Engineer: The target is a bacterial NUDIX hydrolase.

Target sequence: MLREISAGAVVVRKAPNGWEMAVIEPQREAHDSGKAAQSDKKRQKQVLALPKGLVDPGEKPEETALREVREETGISGVKLAKLTDIKYMYVRTWGDNQRVFKIVSFYLLRYESGEIDEIAQDMRIEVTRALWIPLGGAERKLAYRGERDVVRLAQKYLESHPQEAH

Starting nanobody: QVQLQESGGGLVQAGGSLRLSCAASNFISRFNWIGWYRQAPGKEREFVAAIIYDGITYYADSVKGRFTISRDNAKNTVYLQMNSLKPEDTAVYYCAALRHRNGVQKDYWGQGTQVTVSS

This is the structural model for those sequences.
Amino acid sequence: MLREISAGAVVVRKAPNGWEMAVIEPQREAHDSGKAAQSDKKRQKQVLALPKGLVDPGEKPEETALREVREETGISGVKLAKLTDIKYMYVRTWGDNQRVFKIVSFYLLRYESGEIDEIAQDMRIEVTRALWIPLGGAERKLAYRGERDVVRLAQKYLESHPQEAH
Amino acid sequence: QVQLQESGGGLVQAGGSLRLSCAASNFISRFNWIGWYRQAPGKEREFVAAIIYDGITYYADSVKGRFTISRDNAKNTVYLQMNSLKPEDTAVYYCAALRHRNGVQKDYWGQGTQVTVSS
Repeated sequence: MLREISAGAVVVRKAPNGWEMAVIEPQREAHDSGKAAQSDKKRQKQVLALPKGLVDPGEKPEETALREVREETGISGVKLAKLTDIKYMYVRTWGDNQRVFKIVSFYLLRYESGEIDEIAQDMRIEVTRALWIPLGGAERKLAYRGERDVVRLAQKYLESHPQEAH
Repeated sequence: QVQLQESGGGLVQAGGSLRLSCAASNFISRFNWIGWYRQAPGKEREFVAAIIYDGITYYADSVKGRFTISRDNAKNTVYLQMNSLKPEDTAVYYCAALRHRNGVQKDYWGQGTQVTVSS
């Protein structure tokens, strides 16, 4: 069974209306490009997700999370904690049809610098845009169950560490 | 958009060798898979070889021991070294890449390069 390792993050900042977190809108499927005009206008097929990516050779997952946040959102953060690992399986639908065991390590980061959505043009192949959303209720905005669980862990961490609100 | 551009195709005698290249317009390290398919006239497209993000390689049984896939991440290029070519290897060879994110798979294809093996 093949293993595939990624890492990502919940990046938070304190804003006047409370905590906010960074999310991305992943680039839509190639299949949907045949109907792109309708889907783009409705934005109902908008998928929000956490920034993450494949662990590069020689990288630790924590380092990957920091790098992928910068690449996919344009911002930098500092690690507060490791939140959890999300695990699932998928089948590659062409090539070898192998089952892949996917592990995604997620970290909580505090926003430090950078302007959200200032990302390289070649990253737009993966990320339509990045944006801040309110942390309260953010799990309901995310498309994927594992990432919703990660956001809940981030909320609990911040509730139990009120000193981070500075 | 991702662009994949093949080169190195041509005419070669049976038993000969040929090296295909696939240049990507984006970092190849971000693809879960990148590799080669081929399609002979009147036949379905078939898998030839691939290399995954961590460097593991896969081959179709029909080309094992004769073809070698490799990559150069600094040049964003994947290579297919084809040795001991047979007339049955005659086809259009396509570079293809797979990106998987959150259960969604997206594939990218080049325009193809002709390989013709004469007997």

Analyst: All structures and binding effects discussed here are computed predictions rather than measurements.

Engineer: What happens when the binder takes R30I in CDR1 and Y53N in CDR2?

Analyst: Predicted binding is greatly reduced. Originally, R30 forms salt bridges with target E68, E71, E72 and E126, while Y53 rests against target E4 and L54. The variant cannot be placed reliably, and this step cannot separate the two replacements.

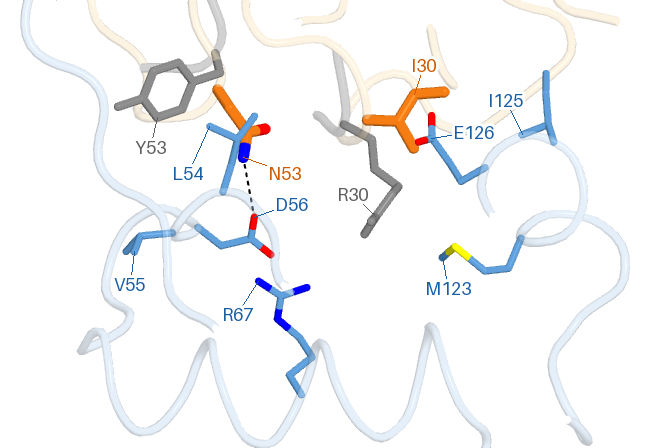
R30I and Y53N, with old side chains gray, new ones orange, and target residues including L54, R67 and E126 blue. In every panel, a dashed line is a polar contact in that particular model; a bond that most other predictions lack is treated as absent in the text.

Engineer: Back on the starting design, what about S29G in CDR1?

Analyst: It is predicted to be harmless, but brings no gain and is not kept. Serine and glycine both only graze target L54, so there seems little to lose.

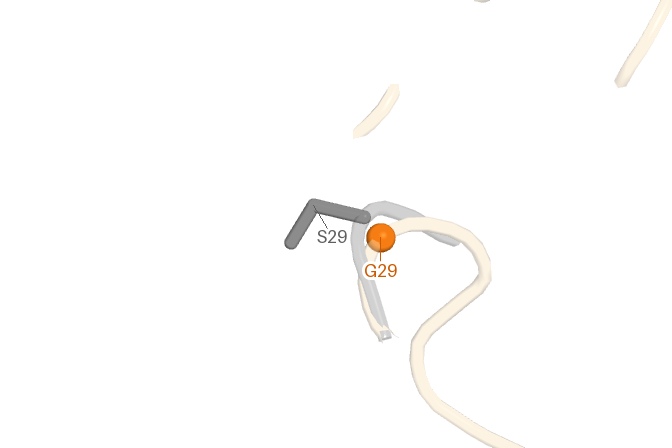
S29G, with no target residue near enough to draw.

Engineer: And R99L in CDR3?

Analyst: It ranks higher and becomes the working design. Leucine gives up a salt bridge to target E126 but still lies against that residue, and also reaches target I125. Nonpolar contact may be worth more here than the charge pair.

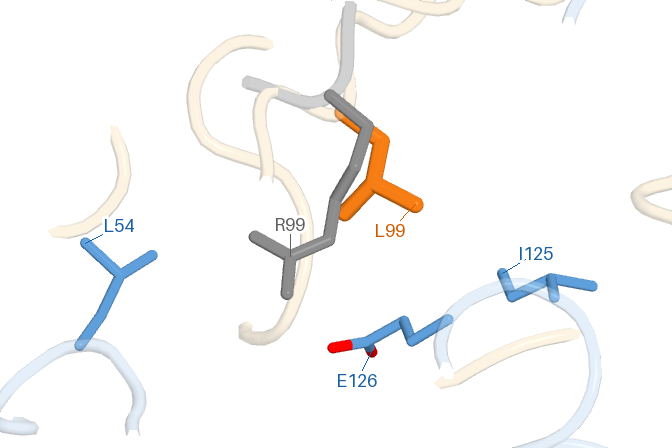
R99L beside target L54, I125 and E126.

Engineer: With L99 in place, how does R30N fare?

Analyst: It ranks far lower, and no dependable binding arrangement emerges. Short, neutral asparagine presumably cannot replace arginine's salt bridges to the target's glutamate cluster.

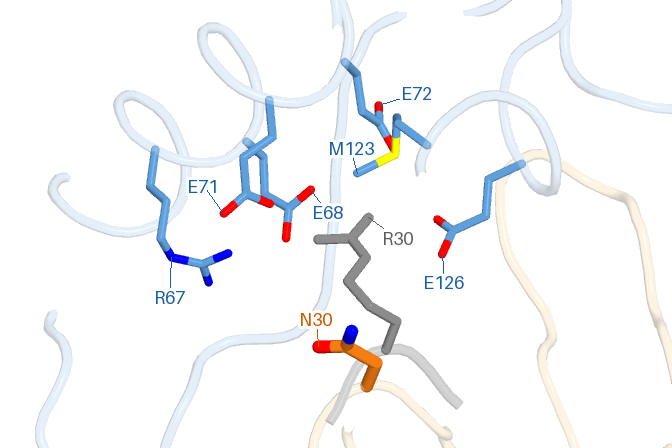
R30N with target E68, E71, E72 and E126.

Engineer: What does D107Y in CDR3 do?

Analyst: Predicted binding is unchanged, so D107 stays. Tyrosine keeps the contact with target W94 and adds a hydrogen bond to target T93, but binder V2 and N26 lose touch with target I125. These changes may cancel.

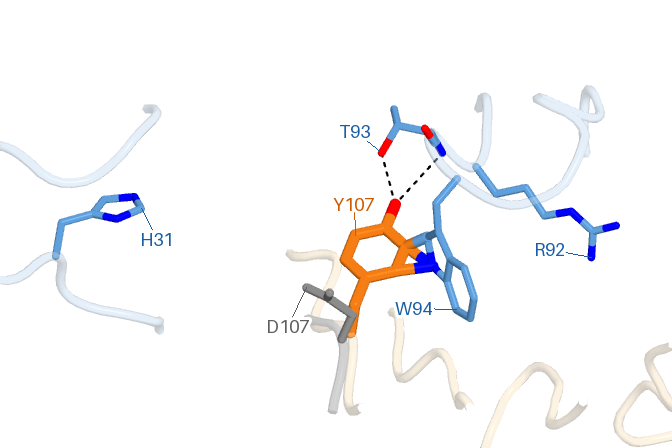
D107Y near target R92, T93 and W94.

Engineer: And nearby Q105D?

Analyst: This replacement is predicted to be harmless, and is not carried forward. Glutamine hydrogen-bonds to target V91 and T93, which the shorter aspartate only brushes. New hydrogen bonds, from binder H100 to target Y88 and binder N102 to target E147, may compensate.

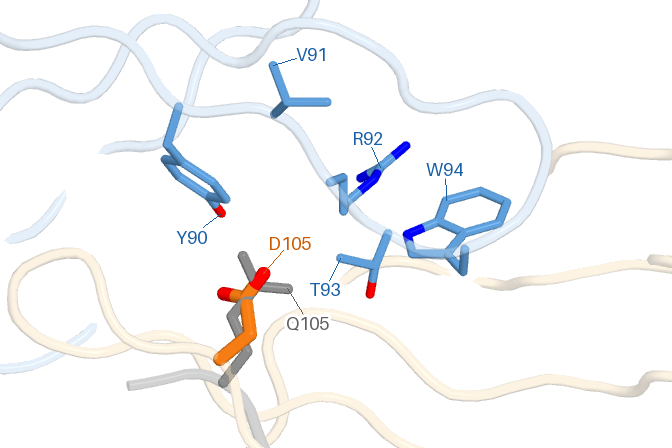
Q105D alongside target Y90, V91 and T93.

Engineer: What about Q105E together with K106R?

Analyst: The pair is predicted to be very harmful. In the working design, Q105 makes those bonds and K106 hydrogen-bonds to the target backbone at Q27, E29 and I125. The variant has no trustworthy modelled placement, so its contacts cannot explain the drop.

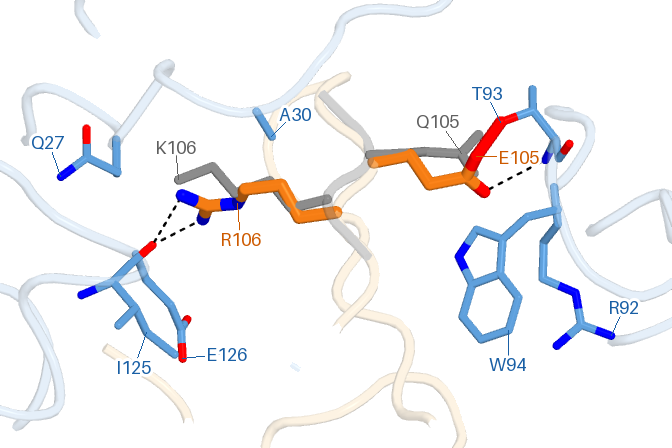
Q105E and K106R with target Q27, T93 and I125.

Engineer: How does Y53N do alone?

Analyst: It ranks lower. Asparagine still touches target L54, but loses tyrosine's packing against target E4 and its hydrogen bond to the backbone of target I5. It is probably too short to span this patch.

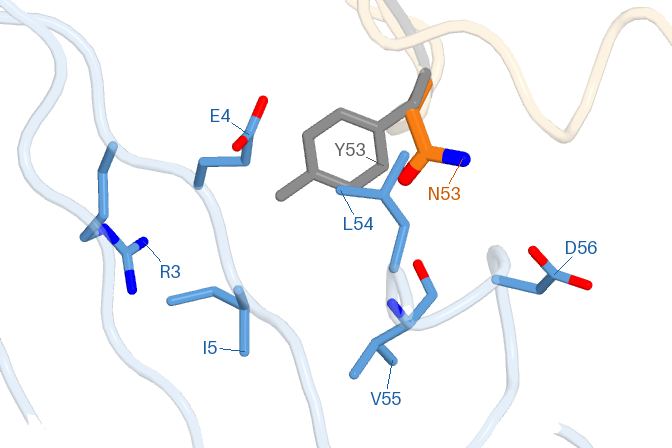
Y53N beside target E4, I5 and L54.

Engineer: What if the next step is R30L?

Analyst: Predicted binding is sharply reduced, with no convincing fit to the target. Leucine might suit target M123, which arginine touches, but it offers no charge to the neighbouring glutamates.

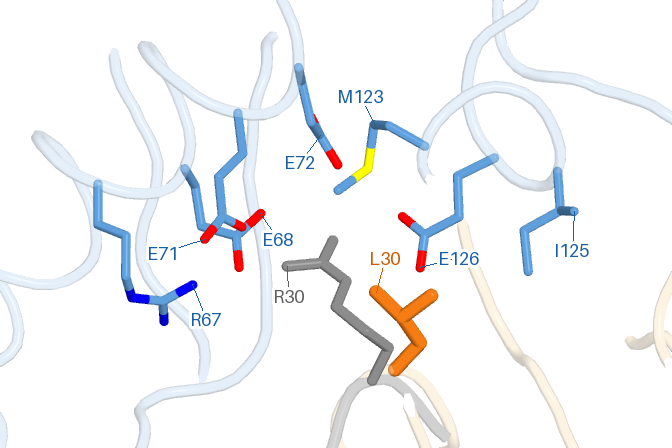
R30L with target E71, E72, M123 and E126.

Engineer: And R30S?

Analyst: That also ranks far lower, leaving the binder's placement uncertain. A small hydroxyl side chain apparently cannot stand in for arginine's reach and charge.

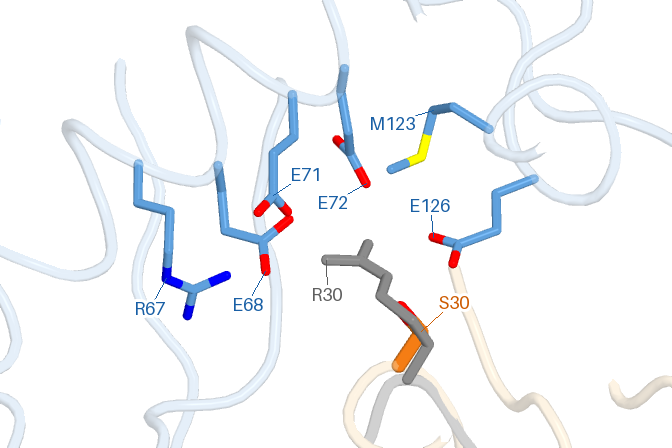
R30S near target E68, E71, E72 and E126.

Engineer: What comes of S29R in CDR1 with I52L in CDR2?

Analyst: Predicted binding is improved, and both join the working design. Neither old residue has a consistent target contact. R29 now forms salt bridges with target D56 and E71, despite the like charge of target R67 nearby, while L52 meets target L2. Either or both could supply the gain.

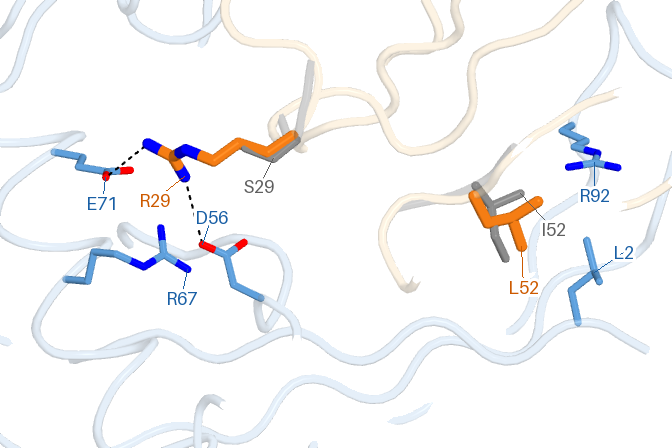
S29R and I52L with target L2, D56, R67 and E71.

Engineer: From there, how about F31L in CDR1?

Analyst: It is predicted to be harmful. Both side chains only skim target L54, so direct contacts do not explain it. Binder N32, L52 and N102 lose packing contacts, suggesting that phenylalanine supports the shape of the loops.

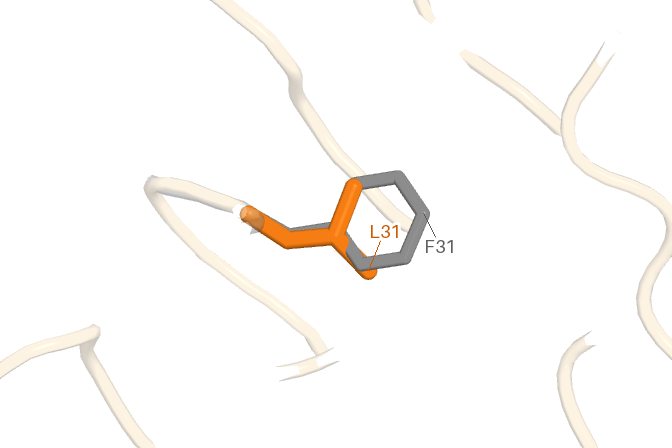
F31L, with no target residue within drawing distance.

Engineer: And W33E in the same loop?

Analyst: This replacement is predicted to be helpful and enters the working design. Tryptophan lies against target R92 and W94. Glutamate keeps the W94 contact and forms a salt bridge with R92, so matching that charge seems more useful than aromatic bulk.

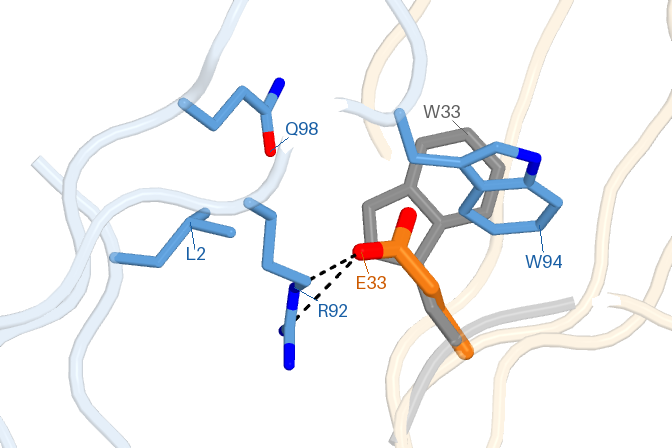
W33E beside target R92 and W94.

Engineer: What about Y53F combined with R101Y in CDR3?

Analyst: Together they rank lower. F53 keeps its packing but, lacking the hydroxyl, loses the bond to target I5. Y101 trades a salt bridge with target E126 for hydrogen bonds to the target backbone at Q27 and I125. Either loss could matter.

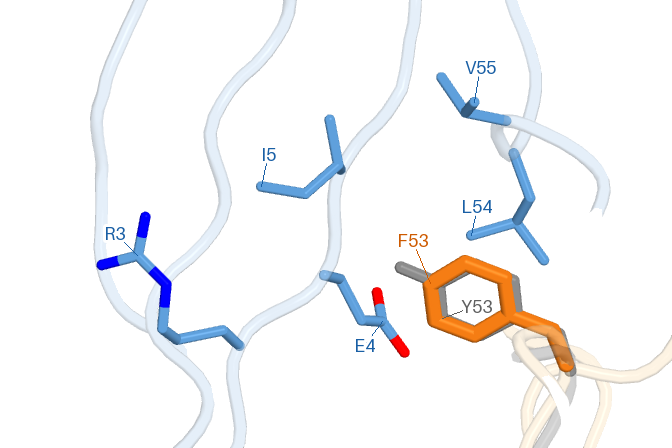
Y53F with target E4, I5 and L54.

Engineer: What does K106R do by itself?

Analyst: Predicted binding is unchanged, and K106 stays. Arginine retains the backbone bond to target I125, loses the one to target Q27, and touches target E29. This points to Q105E, or the combination, in the earlier drop, although the working design has since changed.

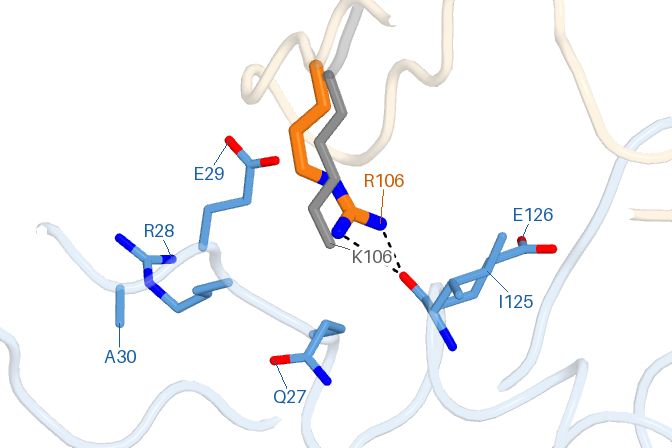
K106R near target Q27, E29 and I125.

Engineer: How does R30W compare?

Analyst: It ranks lower. Tryptophan settles against target I125 but makes none of arginine's salt bridges. Its bulk may explain why the penalty is milder than for other replacements here, though those start from different designs.

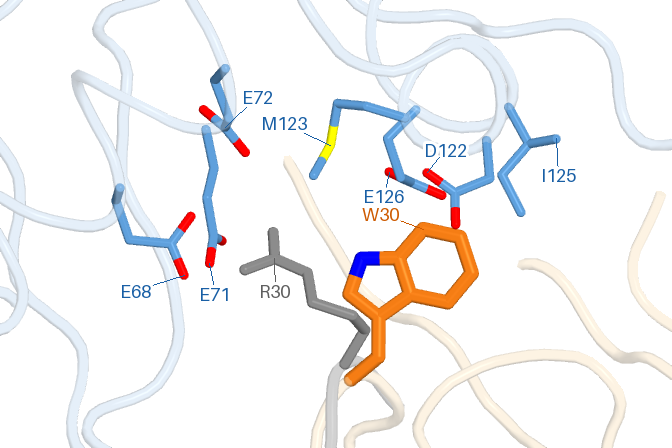
R30W with target E71, E72, I125 and E126.

Engineer: And N32D in CDR1 with G103I in CDR3?

Analyst: Predicted binding is greatly reduced. N32 hydrogen-bonds to target E4, whereas aspartate puts a negative charge beside that glutamate. I103 gains packing against target Y144, but may strain a loop that glycine leaves flexible. Neither effect is isolated.

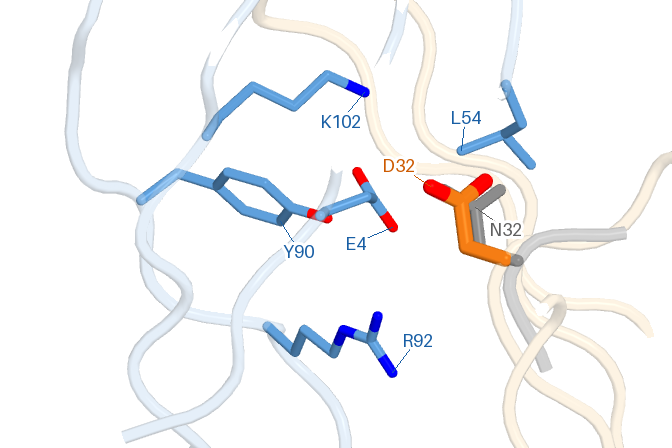
N32D beside target E4, L54 and R92.

Engineer: Which design ranks highest overall?

Analyst: The one carrying S29R, W33E, I52L and R99L. Its predicted binding is far better than the start's, and its interface is modelled with confidence.

Final sequence: QVQLQESGGGLVQAGGSLRLSCAASNFIRRFNEIGWYRQAPGKEREFVAAILYDGITYYADSVKGRFTISRDNAKNTVYLQMNSLKPEDTAVYYCAALLHRNGVQKDYWGQGTQVTVSS

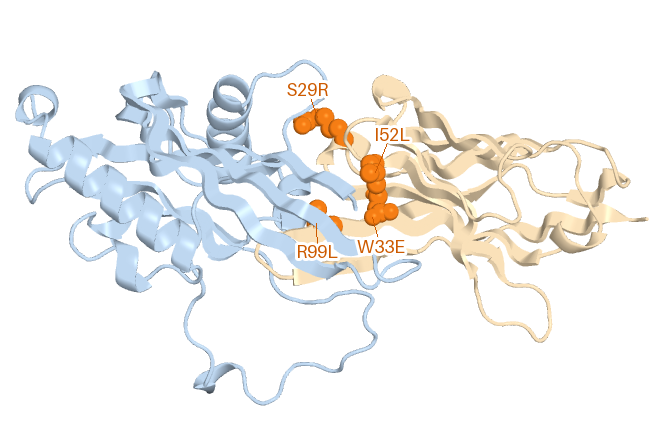
The whole final complex, with the target pale blue, the binder pale orange, and side chains that differ from the start as orange spheres.

Engineer: So what does this target want from a binder?

Analyst: The predictions favor matched charges in CDR1: above all R30 against the target's glutamate cluster, and also E33 against target R92. R29 and L52 are favored as a pair. In CDR2, tyrosine suits position 53, offering both a ring for packing and a hydroxyl for the target backbone. In CDR3, position 99 does better with nonpolar leucine against target I125, while binder Y37, A96 and L98, never varied here, surround target W94.

Binder positions 105 to 107 each tolerate a replacement, without gain. The predictions argue against removing R30's charge or shrinking F31 or Y53. On the weaker evidence of paired replacements, they also favor keeping binder N32, R101 and G103, and avoiding Q105E with K106R.